User: The target is a DUF1905 domain-containing protein from Cellulomonas.

Target sequence: MRYSTTILATGGTTTGIPVPEEVLTALGAGGRPKVVVTIGTFVYRTSVGHRGGLALLPLSAERRAASGLAAGDDIEVELELDGPI

Starting nanobody, numbered sequentially: QVQLVESGGGLVQAGGSLRLSCAASGFTYSPSAMYWYRQAPGKEREWVAAIIPSIGYTRYADSVKGRFTISRDNAKNTVYLQMNSLKPEDTAVYYCNVLAREGRDTYGDYWGQGTQVTVSA

The predicted pose of the binder on its target:
Amino acid sequence: MRYSTTILATGGTTTGIPVPEEVLTALGAGGRPKVVVTIGTFVYRTSVGHRGGLALLPLSAERRAASGLAAGDDIEVELELDGPI
Amino acid sequence: QVQLVESGGGLVQAGGSLRLSCAASGFTYSPSAMYWYRQAPGKEREWVAAIIPSIGYTRYADSVKGRFTISRDNAKNTVYLQMNSLKPEDTAVYYCNVLAREGRDTYGDYWGQGTQVTVSA
């Protein structure tokens, strides 16, 4: 699944990347799937979380430092279910 | 200095409408998302609606879906909550909430002082 979005502040030193309802439904793995996230050349794994009625991919300060991403950035996200362990 | 100022609350009869406004100012970086919450007496604050204007995305709590509409005026940094078909259960203090970037890795959690909405039977 590929979609365009923006990185949101989620509090303190944390950020999140929205997962629109239509994208979450298309993944077909419930409301909190484990996923592989690709943004350009940056790739990481996480579980979809929820805050303020929004499904969000956590993006830690460490991952922001490694990638150069920040809240307010417009990005294109590729999202895939994280398969077997 | 960051400020959020809510307005538009008041007393209205059941079935009526109100439009709440939240004027946001003093941000270094424009907020990417804005939220409405509400808190009725003796209850926990609950989420009502969210908007991410850059991607045209809105979400609503089930209890208000179809009756409330969140929108934003990009030119004024103002978020609105149009509340139609109001019920006594909608009686609460309504809060505007913004989570915004202040610096590279610093983010603020900002709340307005709230505006009272009272819906009489």

All structures and binding effects here are computed predictions, not measurements.

What does A33R+D105S do in the first trial?

Expert: It gives a large predicted loss. The binder's A33, in CDR1, rests against target L8, while D105, in CDR3, forms a salt bridge with target R64. The variant cannot be placed reliably. Arginine may crowd the leucine, and serine lacks the bridge's charge, but their effects cannot be separated.

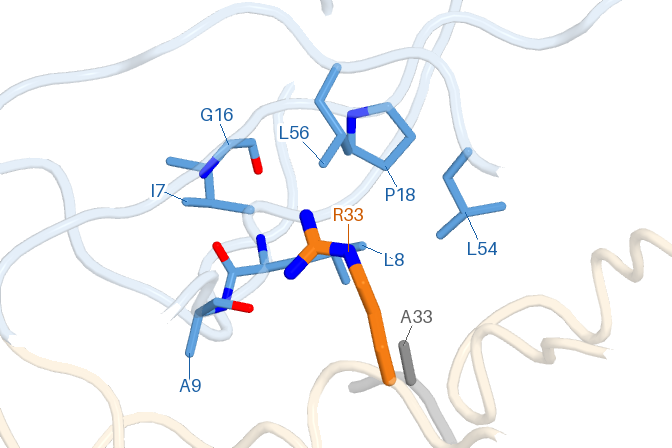
A33R laid onto the earlier pose near target L8 and P18, with the old side chain gray, the new one orange and target residues blue. These views use one predicted model apiece and draw its polar contacts as dashes; some don't hold up in repeat predictions, and the text doesn't count them.

User: What about R59D+A100P+R101K?

Expert: Binding is predicted to weaken sharply, leaving the pose uncertain. R59, in CDR2, pairs with target E21, hydrogen-bonds to the G53 backbone and lies against L54. Aspartate could repel E21, a plausible cause, since the two CDR3 residues only graze the target.

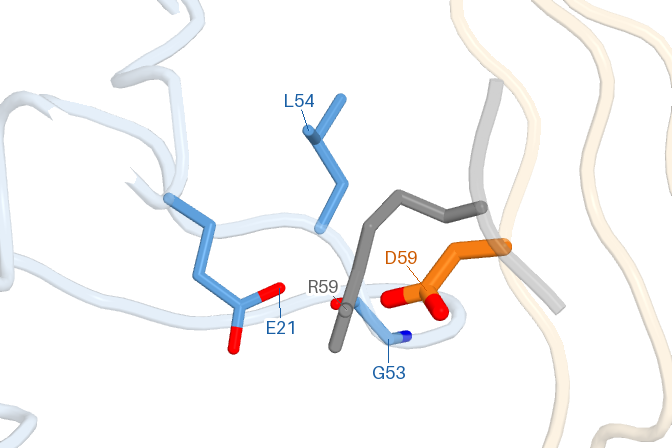
R59D beside target E21, G53 and L54.

User: And Y35H?

Expert: It is expected to hurt, and no dependable pose emerges. This CDR1 tyrosine covers target G52 and L54. The smaller, more polar histidine probably suits that nonpolar patch less well.

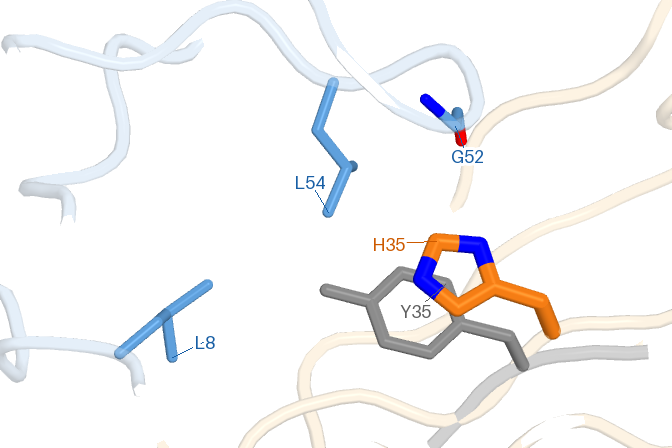
Y35H near target L8, G52 and L54.

User: How does S32E fare?

Expert: It is predicted to bind more tightly and becomes the best design so far. This CDR1 serine only brushes target I7 and L8. Glutamate reaches L8, A71 and G72 and hydrogen-bonds to the G72 backbone, so its extra length appears useful.

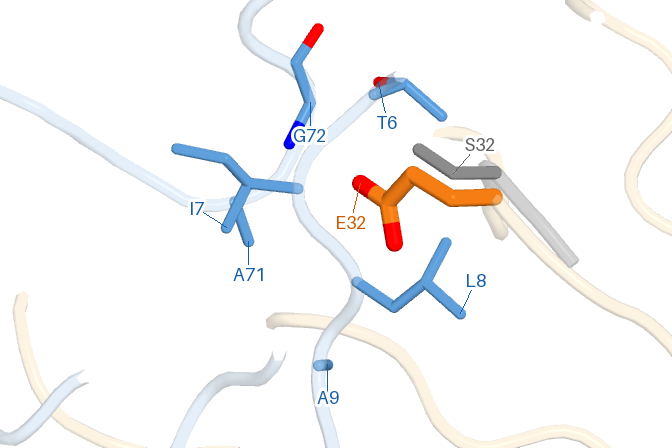
S32E among target L8, A71 and G72.

User: With E32 in place, what does Y35E+Y57R+Y107H do?

Expert: A large loss is predicted, with no reliable placement. Besides Y35, it removes CDR2's Y57, which contacts target P20, L54 and the E21 backbone, and CDR3's Y107, which nestles against target A9, the G11–T13 turn, T15 and A71. Charged or smaller replacements probably cover these surfaces poorly, though none can be singled out.

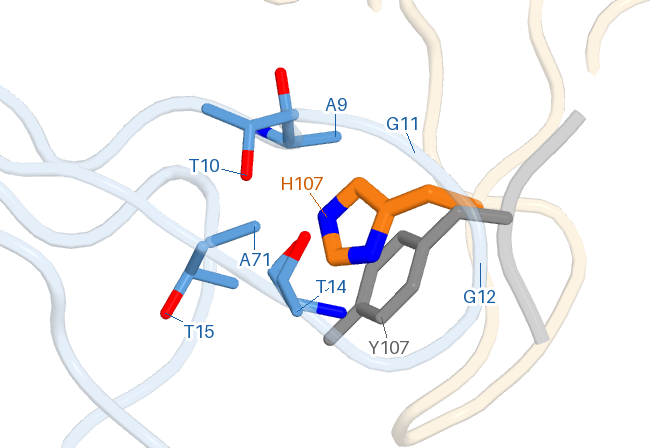
Y107H laid onto the earlier pose near target A9, G12, T15 and A71.

User: What happens with E32Q?

Expert: Predicted binding is essentially unchanged, and E32 stays. Glutamine keeps the contacts with target L8 and G72 but loses A71 and the hydrogen bond. This suggests that reach matters more here than charge.

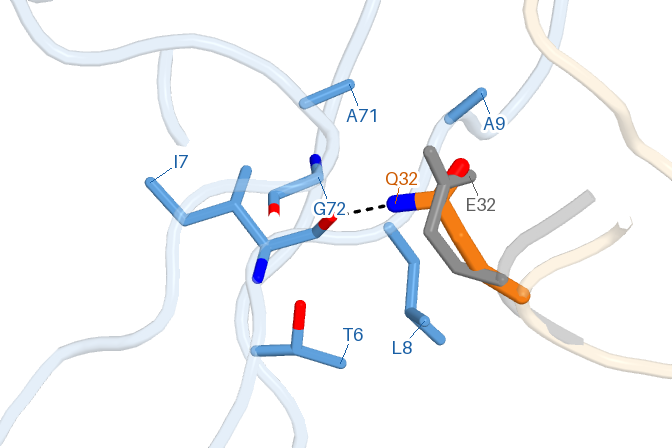
E32Q near target L8, A71 and G72.

User: And I52R+Y107F+D109G?

Expert: The trio is expected to hurt badly, and the pose becomes uncertain. I52, in CDR2, sits against target L8, P18 and L54, an unwelcoming pocket for a charge. Phenylalanine lacks the hydroxyl that may let Y107 hydrogen-bond to target R64, and glycine cannot keep CDR3 D109's salt bridge with target R51. Any of these could contribute.

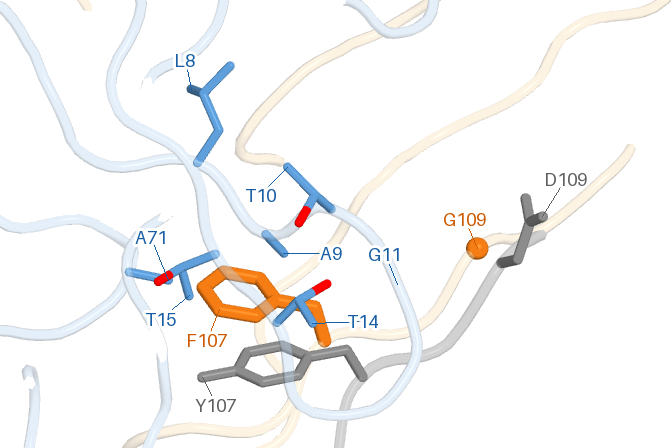
Y107F+D109G laid onto the earlier pose near target A9, T10, G11 and T15.

User: What does D109N do?

Expert: It makes little predicted difference, so D109 stays. Asparagine loses the bridge to target R51, while the binder's E32 gains a hydrogen bond to the target A9 backbone. The bridge looks dispensable, or else is compensated.

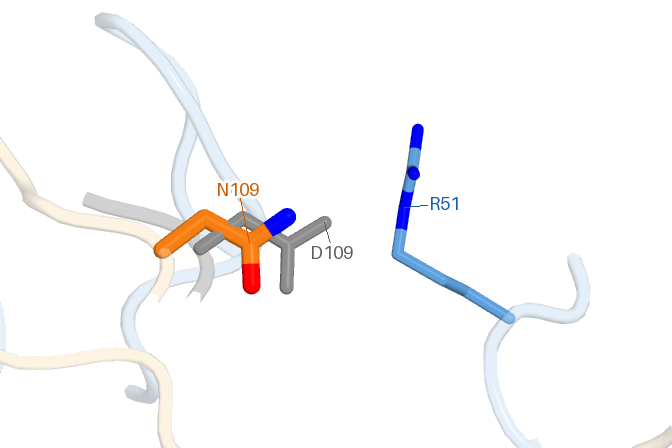
D109N beside target R51.

User: How about S54R+A100P+D105E?

Expert: This variant is predicted to bind far more weakly and has no trustworthy pose. CDR2's S54 only skims target T6, A100 skims A9, and D105 now skims G12 and T13. Such light contacts don't explain the loss. Proline may distort CDR3, as A100P also appears in an earlier loss, but it is never tested alone.

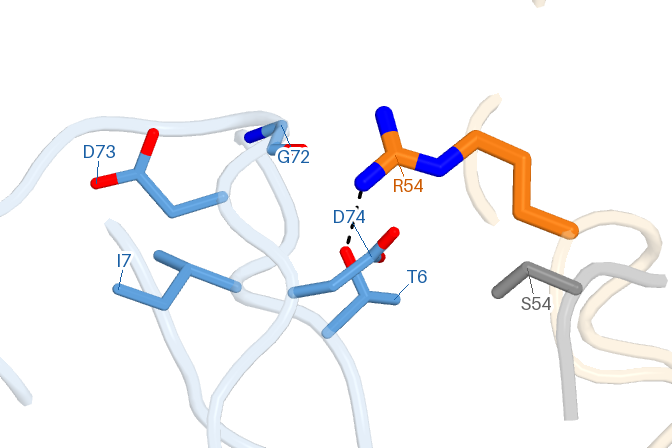
S54R near target T6, G72 and D74.

User: What comes of L99V+D105S?

Expert: A predicted gain, making this the best design so far. In CDR3, valine keeps leucine's contacts with target A9 and T10 but no longer reaches R51, while S105 lightly touches target T13 and R64. Smaller side chains may let the loop settle better, though neither earns the credit alone. The result also points toward A33R as the problem in the first trial, albeit on a different background.

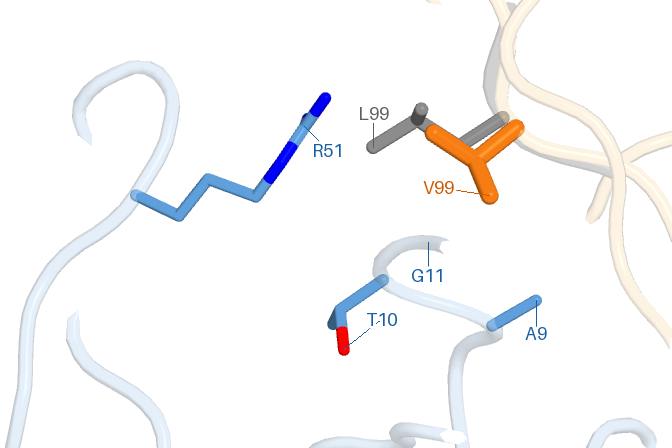
L99V near target A9, T10 and R51.

User: Building on that, what about R104P+D109P?

Expert: The pair is predicted to weaken binding greatly, with no clear pose. R104, in CDR3, has no lasting target contact, and D109 bridges to target R51. Since D109N is tolerated, backbone restriction seems a likelier cause than lost charge.

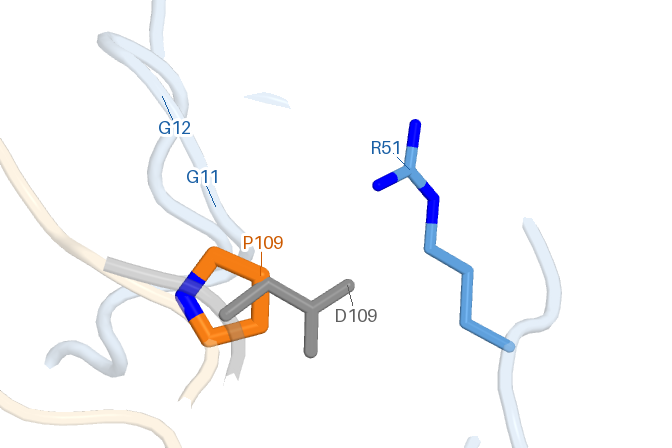
D109P near target G11, G12 and R51.

User: And D109P by itself?

Expert: This is also a large predicted loss. Proline trades the R51 bridge for contact with target G11, and the binder shifts. Its Y35, A50 and I55 pick up contacts, but E32 loses target G72 and A33 loses target L8. In this background, proline appears to pull CDR1 out of position.

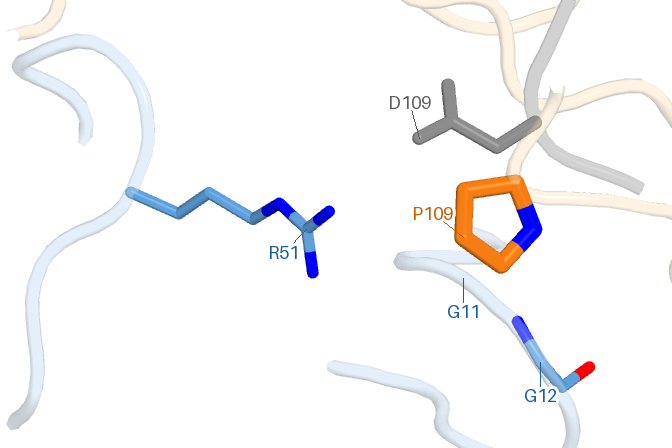
D109P beside target G11, G12 and R51.

User: What does E32S+Y35M+V99I do?

Expert: It is expected to hurt greatly, and the binder cannot be positioned with confidence. Serine undoes the longer reach to target G72, methionine removes the ring over G52 and L54, and isoleucine adds bulk beside A9 and T10. The first two echo earlier results, but their shares are unknown.

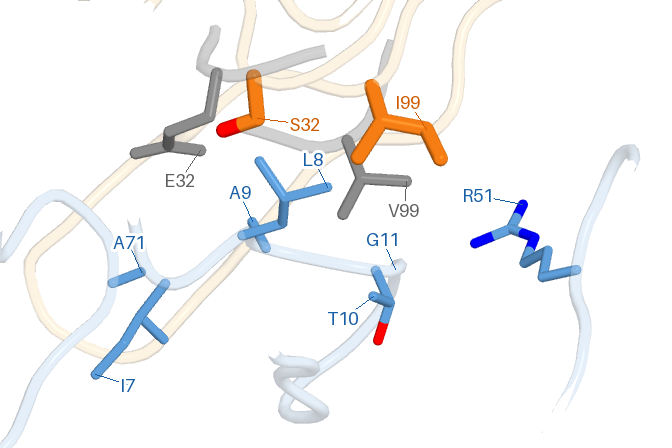
E32S+V99I near target L8, A9, T10 and A71.

User: And S54G?

Expert: The prediction hardly moves, so S54 stays. Glycine gives up a faint contact with target T6, which apparently contributes little.

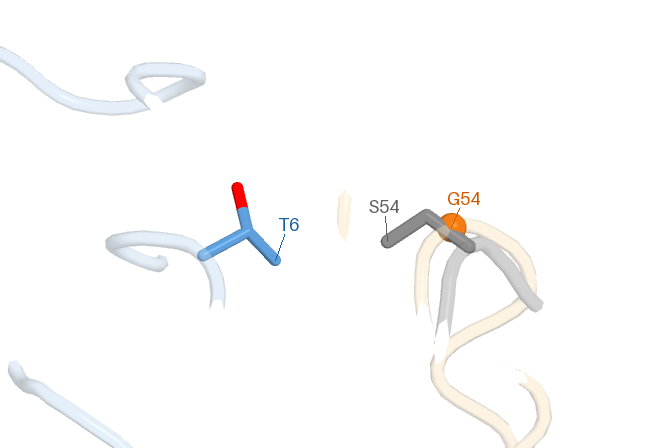
S54G beside target T6.

User: What about I55P?

Expert: Binding is predicted to be much weaker. This CDR2 isoleucine leans on T5 in a target strand, and proline loses that contact. It may also bend the loop carrying the binder's I52 and Y57.

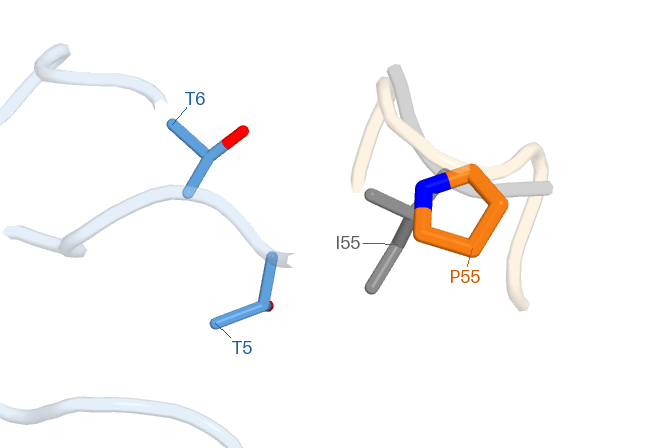
I55P near target T5 and T6.

User: How does P53L+R104P+D109P fare?

Expert: It is predicted to strengthen binding and becomes the best design so far. None of the new residues holds a steady target contact, the bridge to target R51 is gone, and the binder's I52 loses target L54, so contacts don't explain the gain. Because R104P+D109P alone is a large predicted loss, P53L makes the difference in this combination. Removing that CDR2 proline may relax the loop, but P53L is untested by itself.

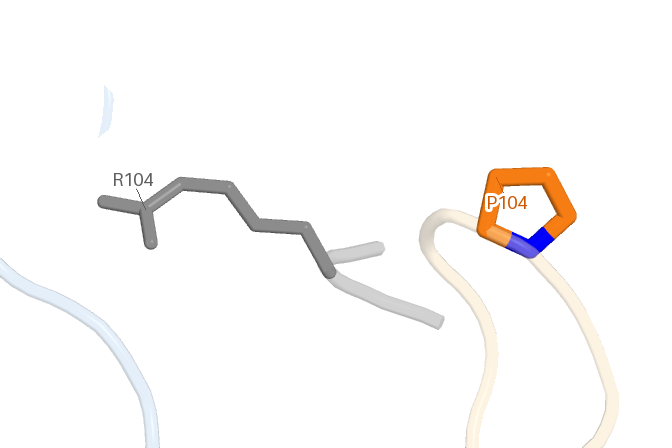
R104P, with the old binder laid onto the new pose and no target residue close enough to draw.

User: Which design is best overall, and what does this target want?

Expert: The best carries S32E+P53L+L99V+R104P+D105S+D109P, a large predicted gain over the start, with a confidently modelled interface.

Final sequence: QVQLVESGGGLVQAGGSLRLSCAASGFTYSPEAMYWYRQAPGKEREWVAAIILSIGYTRYADSVKGRFTISRDNAKNTVYLQMNSLKPEDTAVYYCNVVAREGPSTYGPYWGQGTQVTVSA

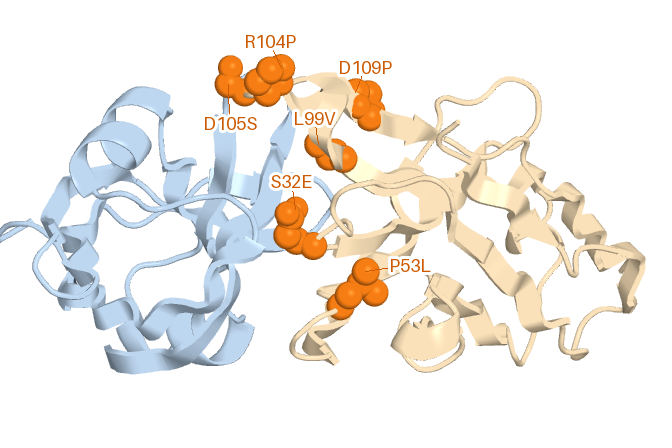
The final complex, with the target pale blue, the binder pale orange and side chains that differ from the start as orange spheres.

The predictions favor nonpolar cover for the target's L8, P18 and L54, supplied by the binder's small A33 and A50, aliphatic I52 and aromatic Y35 and Y57. Framework W47 lies over target G52 and G53, and I55 meets target T5. Position 32 suits a longer polar side chain, glutamate or glutamine, reaching target L8 and G72. A positive R59 complements target E21. In CDR3, a compact V99 fits against target A9 and T10, while Y107 rests along the G11–T13 turn and forms a backbone hydrogen bond with G12. Support for several of these comes only from contacts and combined substitutions.

The salt bridges to target R51 and R64 appear optional. The predictions argue against charges in the nonpolar patch, a negative residue facing E21, replacing Y35, and proline at binder position 55. Prolines in CDR3 depend on context: those at 104 and 109 are favored only together with P53L.